# Fitting a minibinder to the RelE endonuclease

How can a small protein cover nonpolar side chains while also accommodating the charges around them? That is the problem posed by this site on RelE, the mRNA-degrading endonuclease of a Hyphomicrobiales RelBE toxin-antitoxin system. Burying nonpolar surface is generally favorable, but burying an unpartnered charge is costly.

Target sequence: MKSIDQNIAQGYILAMRPVVYSKAAAKALARMQPKRRDAIIASVDAFARGERVDIRKLTGARYYRIRVGQDRVIIDDDGVVLLVLDAGPRGGIYKE

Starting 94-residue binder: MEELLKKLAGNFVLIYEEDGNKGIIYKDENGKIEGDLLEDIKDNKKKIENVKKQLKVALKLYEYVLKNYKLTKRQRKIIEEEIKEIKEILKELE

Folding the sequences together gives this model.
Amino acid sequence: MKSIDQNIAQGYILAMRPVVYSKAAAKALARMQPKRRDAIIASVDAFARGERVDIRKLTGARYYRIRVGQDRVIIDDDGVVLLVLDAGPRGGIYKE
Amino acid sequence: MEELLKKLAGNFVLIYEEDGNKGIIYKDENGKIEGDLLEDIKDNKKKIENVKKQLKVALKLYEYVLKNYKLTKRQRKIIEEEIKEIKEILKELE
Repeated sequence: MKSIDQNIAQGYILAMRPVVYSKAAAKALARMQPKRRDAIIASVDAFARGERVDIRKLTGARYYRIRVGQDRVIIDDDGVVLLVLDAGPRGGIYKE
Repeated sequence: MEELLKKLAGNFVLIYEEDGNKGIIYKDENGKIEGDLLEDIKDNKKKIENVKKQLKVALKLYEYVLKNYKLTKRQRKIIEEEIKEIKEILKELE
């Protein structure tokens, strides 16, 4: 029987999914105003913890869009690893 | 274990490339997010030590996940690539 501490540690890791940013997303964040970049990072972290965010599923089943003020974040969510593919203002996000 | 999780929750690092140059977005001791090209901070000993510390914490957590979680082949590959990139940066910062 696992101890309470071991169960808490495993549950914490599972509830806090690994988040990986694509190089394109990281580059976009590096070029943003710090306030906007920080808000996007906080929203992605909140989603990874299972908290509510303004999110919609895109056509294609796997991609989602999180809205953060005037910015959008495109993610690929396979249930275990959260991949952030792109981020930026509504008109500036690559739409392919 | 609990201490590692608390450190990870307070730490954040992103590695990116711009025109062949590696950059990093990271949190300072106060939780403020900063972004720098590594070549621009190479001579800033305080920043480099902080970046190295955060990269080492992230590395330990990713290695823990590989060892203790049942991962798909895709998930394992993604985490292994992140570990490789972290190790490359740490070597460059020596």

All structures and binding effects here are computed predictions, not measurements. Each trial alters the current lead, the best design so far. Residues are the binder's unless marked as the target's.

## 1. Phe12→Arg

What is the predicted binding outcome of Phe12→Arg?

Result: No meaningful shift, so the starting design stays. This loop residue trades packing against target Tyr21 and Ile41 for contact with target Val19 and a salt bridge to target Asp45. Gain and loss may cancel.

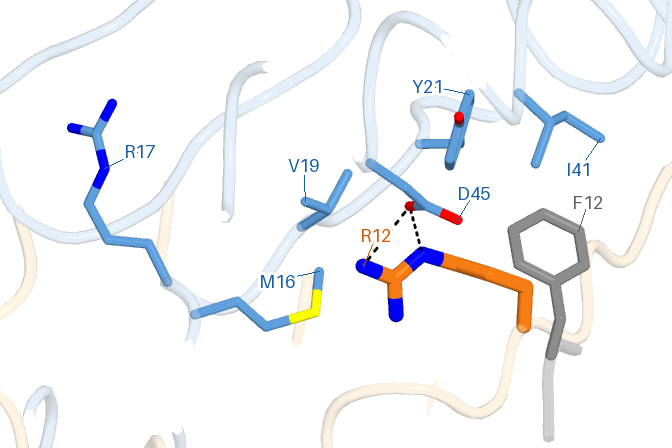
Phe12→Arg near target Val19, Tyr21, Ile41 and Asp45, with the old side chain gray, the new orange and target residues blue. These views use one predicted model apiece and draw its polar contacts as dashes; the text counts only contacts that most of the models share.

## 2. Ile33→Met

Is Ile33→Met expected to increase affinity?

Result: Yes, an increase is expected, and this becomes the current lead. In the third strand, Ile33 touches target Arg37, Asp38 and Ile41, whereas methionine keeps only the aspartate. The benefit may arise elsewhere: Leu14 reaches target Leu29, and Ile15 gains a backbone hydrogen bond to target Lys23.

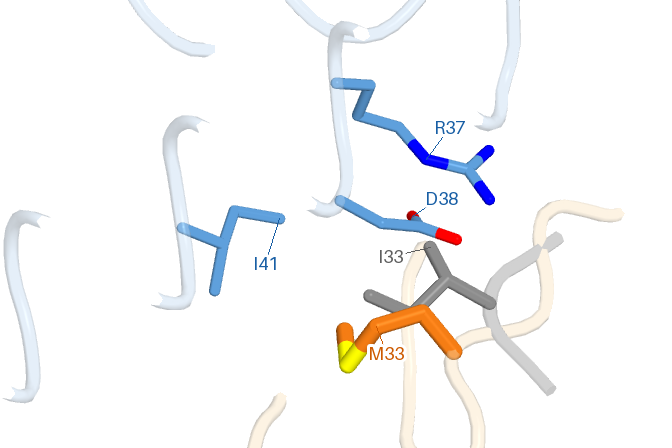
Ile33→Met beside target Arg37, Asp38 and Ile41.

## 3. Leu5→Pro and Tyr64→Phe

How does the variant with Leu5→Pro and Tyr64→Phe compare with the current lead?

Result: It is predicted to bind far more weakly and is dropped. Position 5 leaves target Ile8 and Tyr12, while position 64 loses target Ile13 and a hydrogen bond to target Gln10. Proline may disturb the first helix, and phenylalanine lacks tyrosine's hydroxyl; either could matter.

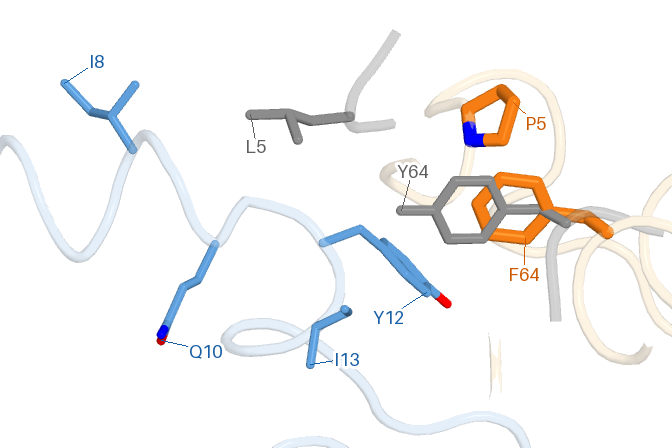
Leu5→Pro and Tyr64→Phe with target Ile8, Gln10, Tyr12 and Ile13.

## 4. Leu8→Phe

Would Leu8→Phe make binding weaker or stronger?

Result: Weaker, the prediction says, so leucine stays. The side chain switches from target Tyr12 to target Met16. Ile15 loses its bond to target Lys23 and Tyr69 leaves target Ile13, suggesting that the ring unsettles other contacts.

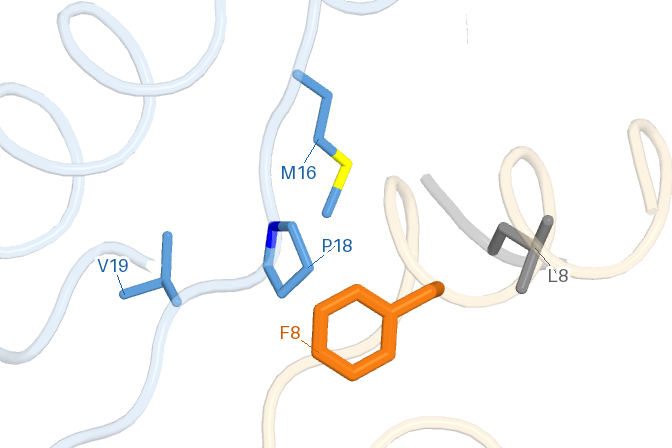
Leu8→Phe near target Met16, Pro18 and Val19, with the old binder overlaid on the new pose.

## 5. Leu14→Phe

Briefly, what does Leu14→Phe do to binding?

Result: It greatly impairs predicted binding and is discarded. Leu14, in the first strand, nestles against target Tyr21, Ala26 and Leu29. The variant cannot be placed reliably on the target, perhaps because a rigid ring fits this space poorly.

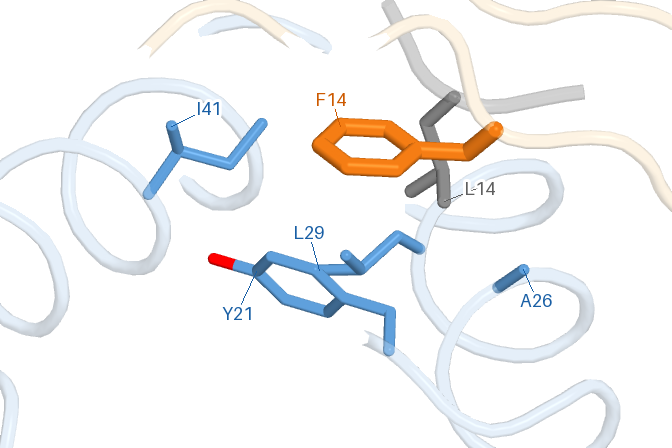
Leu14→Phe among target Tyr21, Ala26, Leu29 and Ile41.

## 6. Tyr16→Ile and Leu71→Glu

What is the binding outcome of Tyr16→Ile with Leu71→Glu?

Result: A large predicted reduction, so neither is kept. Tyr16 covers target Ala26 and Ala30, and loop residue Leu71 meets target Val81. The variant's position is uncertain; losing the broad ring or putting charge beside valine could each be responsible.

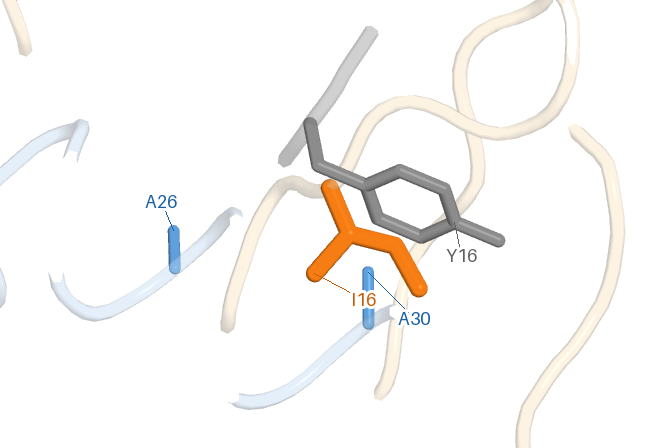
Tyr16→Ile facing target Ala26 and Ala30.

## 7. Lys27→Arg

Is the binder's Lys27→Arg expected to raise affinity?

Result: No; little difference is expected, and the current lead stands. This second-strand lysine has no stable target partner, and arginine only grazes target Asp45, probably too lightly to matter.

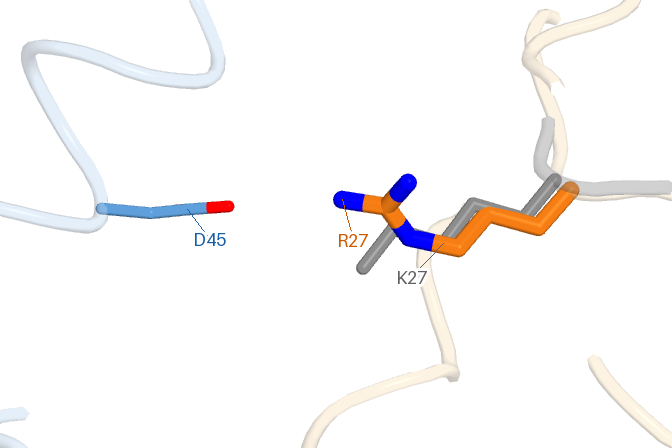
Lys27→Arg near target Asp45.

## 8. Leu14→Met and Arg74→Lys

How does binding with Leu14→Met and Arg74→Lys compare with the current lead's?

Result: It is modelled as weaker, and both are set aside. Met14 retains leucine's partners, while position 74 goes from packing against target Leu83 to skimming it and target Asp76. These similar contacts do not reveal which change is costly.

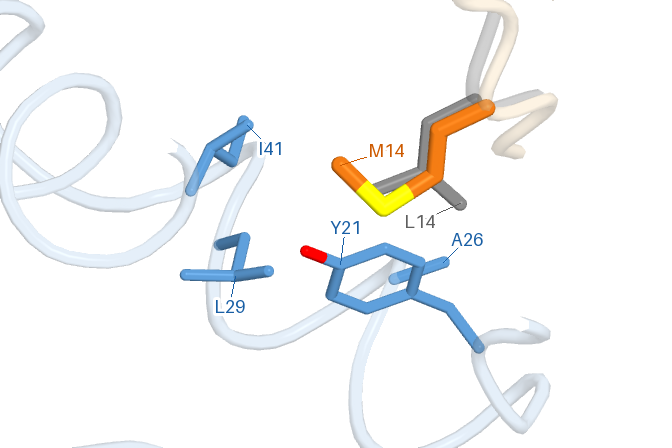
Leu14→Met among target Tyr21, Ala26, Leu29 and Ile41.

## 9. Met33→Tyr and Glu82→Gln

Would Met33→Tyr with Glu82→Gln give weaker or stronger binding?

Result: Weaker, as computed, so the current lead holds. Tyr33 adds packing against target Ile41 and a backbone hydrogen bond to target Arg37, but Gln82 replaces a salt bridge to target Lys23 with a hydrogen bond to target Tyr21's backbone. Losing that charge pair, plus contacts at Leu14, Ile15 and Tyr69, may outweigh the gains.

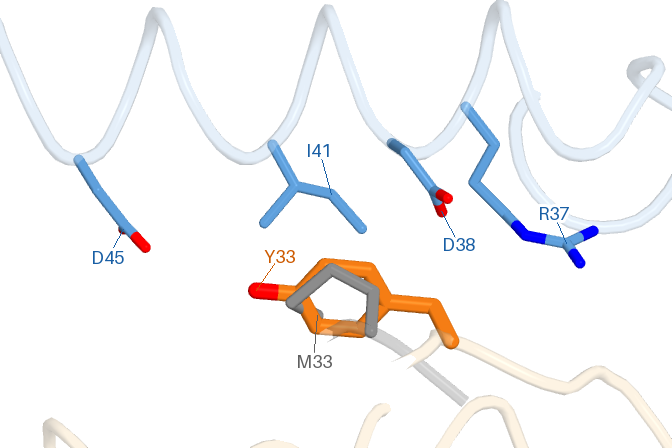
Met33→Tyr beside target Arg37, Asp38 and Ile41.

## 10. Phe12→Arg and Met33→Tyr

In short, how do Phe12→Arg and Met33→Tyr together affect binding?

Result: They improve predicted binding, and both enter the current lead. Arg12 pairs with target Asp45 and lies against target Val19 and Ile41. Tyr33 spreads across target Arg37, Asp38 and Ile41, with backbone hydrogen bonds to the first two. The binder shifts, and Tyr62 bonds to target Val19's backbone. Neither change won in its earlier setting, so they may cooperate.

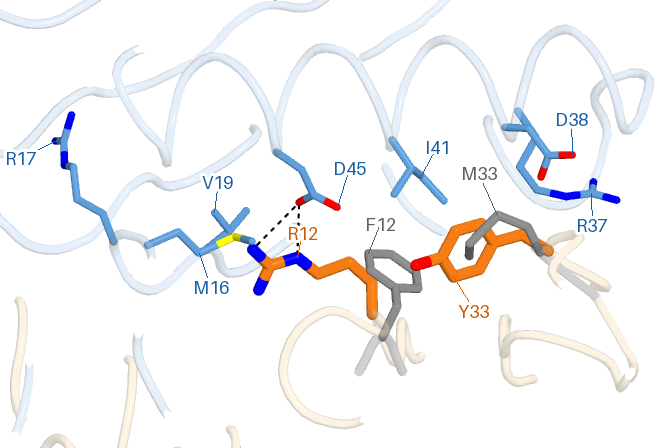
Phe12→Arg and Met33→Tyr with target Val19, Arg37, Asp38, Ile41 and Asp45.

## 11. Lys32→Glu and Tyr33→Leu

What binding outcome follows from Lys32→Glu with Tyr33→Leu?

Result: A large computed reduction; neither is retained. Position 32 loses its faint contact with target Asp38, possibly through charge repulsion. Leu33 gives up the backbone bond to that aspartate and the packing against target Arg37. The binder also moves, breaking Tyr62's bond to target Val19.

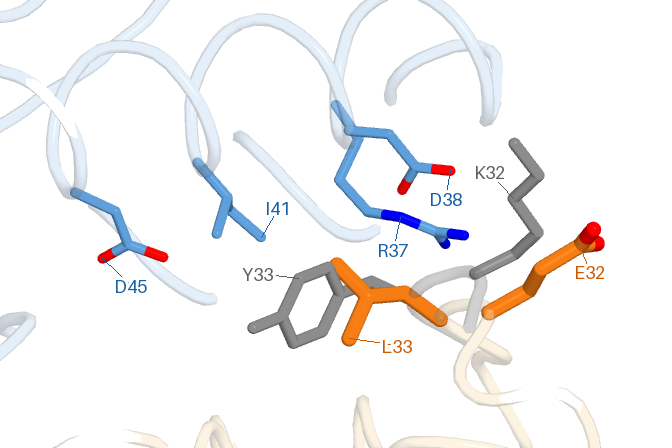
Lys32→Glu and Tyr33→Leu near target Arg37, Asp38 and Ile41.

## 12. Glu17→Asp and Glu82→Asp

Are Glu17→Asp and Glu82→Asp expected to increase affinity?

Result: No; a large decrease is expected, so both glutamates stay. Glu17 brushes target Lys27, and Glu82 forms a salt bridge with target Lys23. Aspartate keeps the charge but shortens the reach, a possible cause, though the variant has no dependable bound structure to inspect.

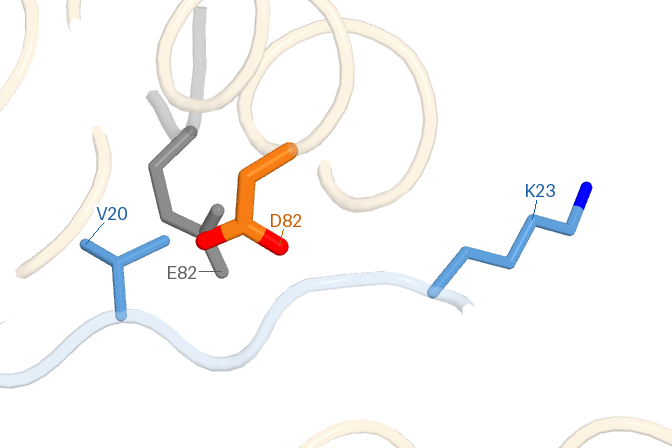
Glu82→Asp near target Val20 and Lys23.

## 13. Leu14→Tyr

How does the Leu14→Tyr variant bind relative to the current lead?

Result: Far more weakly in the prediction, so leucine remains. Tyrosine keeps target Tyr21 but exchanges target Ala26 for target Ile41, which Arg12 loses. Tyr62's bond to target Val19 also disappears. Again, a ring seems to crowd this position.

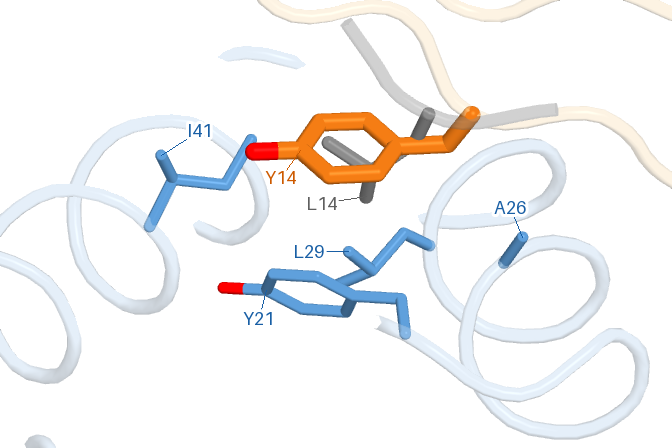
Leu14→Tyr among target Tyr21, Ala26, Leu29 and Ile41.

## 14. Ile15→Phe and Gln75→Gly

Would binding be weaker or stronger with Ile15→Phe and Gln75→Gly?

Result: Stronger, as modelled, and both are carried forward. Ile15 rests against target Lys23, whereas Phe15 only skims that area. Gly75 surrenders glutamine's hydrogen bonds to target Asp78 and most of its packing, although Thr72 now bonds to that aspartate. The contacts do not readily explain the gain.

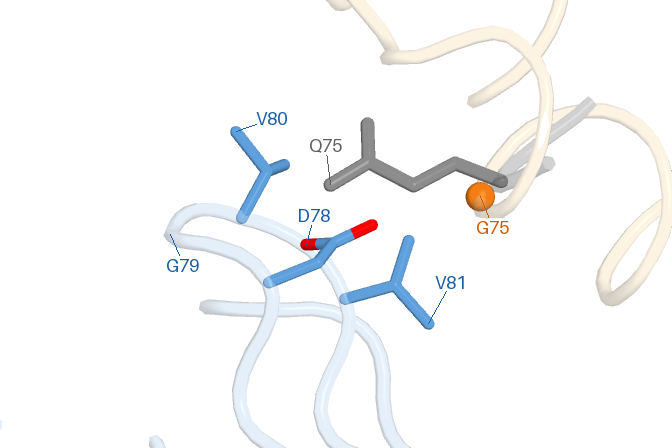
Gln75→Gly beside target Asp78, Gly79, Val80 and Val81.

## 15. Tyr64→Lys

Briefly, what does Tyr64→Lys mean for binding?

Result: It impairs predicted binding and is dropped. Neither side chain holds a steady target contact from the third helix. The effect may be indirect: despite some new contacts, Arg12 loses packing against target Ile41 and Asp45, and Tyr62 loses its bond to target Val19.

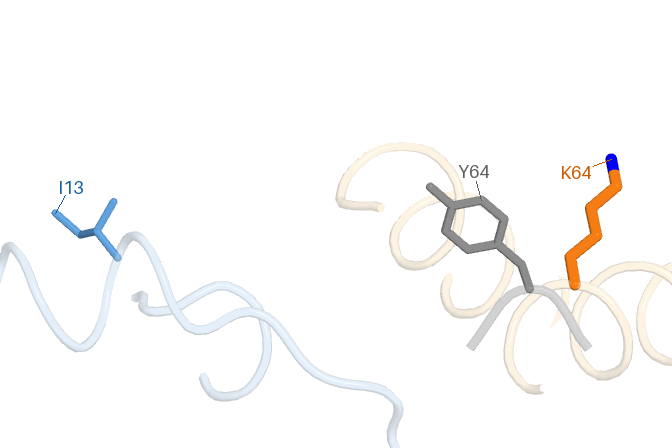
Tyr64→Lys with target Ile13.

## 16. Arg12→His and Ile78→Leu

What is the binding outcome of Arg12→His with Ile78→Leu?

Result: No meaningful shift is predicted, so the current lead stays. His12 touches and hydrogen-bonds to target Asp45, replacing the salt bridge and wider packing. Leu78 keeps target Leu83 but loses target Val20. The surviving contacts may suffice.

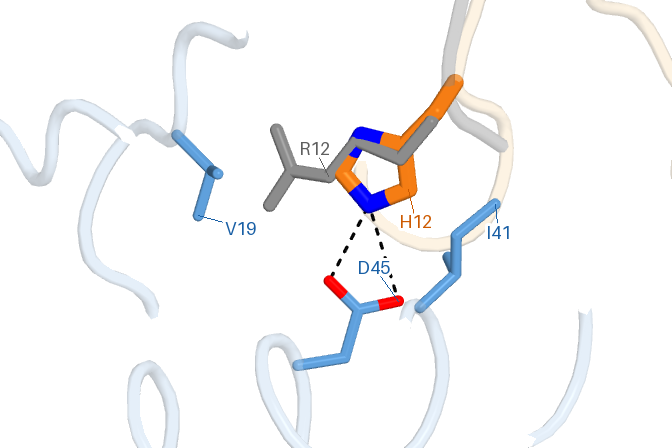
Arg12→His near target Val19, Ile41 and Asp45.

## 17. Arg74→Lys

Is Arg74→Lys expected to increase affinity?

Result: No; about the same affinity is expected, and arginine stays. Either side chain pairs with target Asp76 while sitting near the like-charged target Arg62. This hints that Leu14→Met caused the loss in trial 8, though the surrounding design differs.

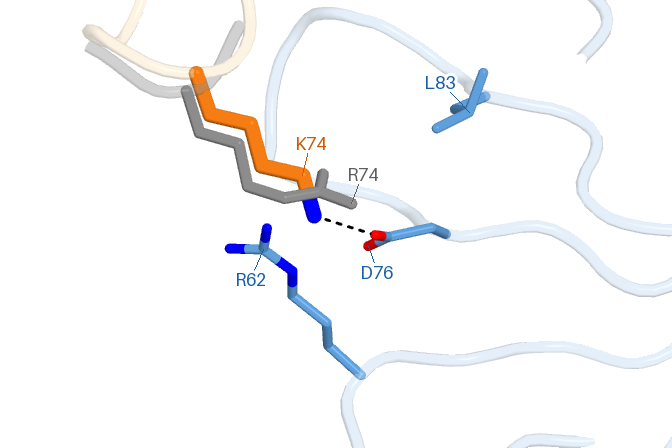
Arg74→Lys near target Arg62, Asp76 and Leu83.

## Which design ranks best?

The design from trial 14 ranks far above the start, with a confidently predicted interface. It carries Phe12→Arg, Ile15→Phe, Ile33→Tyr and Gln75→Gly.

Final sequence: MEELLKKLAGNRVLFYEEDGNKGIIYKDENGKYEGDLLEDIKDNKKKIENVKKQLKVALKLYEYVLKNYKLTKRGRKIIEEEIKEIKEILKELE

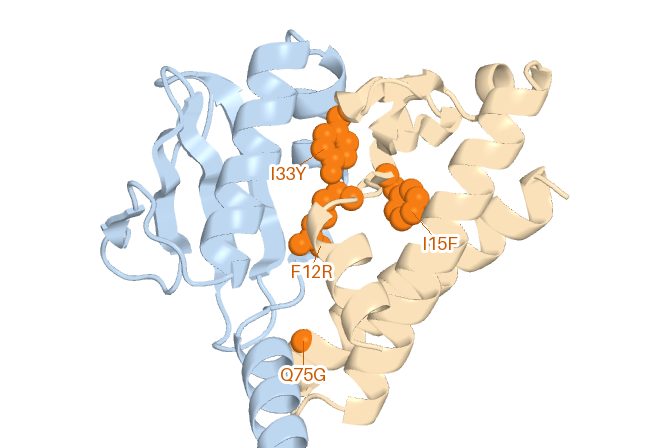
The final complex, with the target pale blue, the binder pale orange and side chains that differ from the start as orange spheres.

## What does this target want from a binder?

The predictions favor closely fitted nonpolar packing: Leu14 against target Tyr21 and Ala26, with Tyr16 and Ile25 over target Ala26 and Ala30. Leu71, Ile78 and Ile79 cover another patch at target Val20, Val80, Val81 and Leu83.

Around these, they favor Tyr33 against target Arg37 and Ile41, combined with a partner for target Asp45 at position 12, arginine or perhaps histidine. Tyr62 bonds to target Val19's backbone, Glu17 and Glu18 pair with target Lys23 and Arg31, and either arginine or lysine at 74 serves target Asp76. Phe15 and Gly75 are supported only as a pair.

Above all, the predictions argue against aromatic rings at 14. They also disfavor Phe8 and Lys64 and, as pairs, Pro5 with Phe64, Ile16 with Glu71, Glu32 with Leu33, and aspartates at 17 and 82.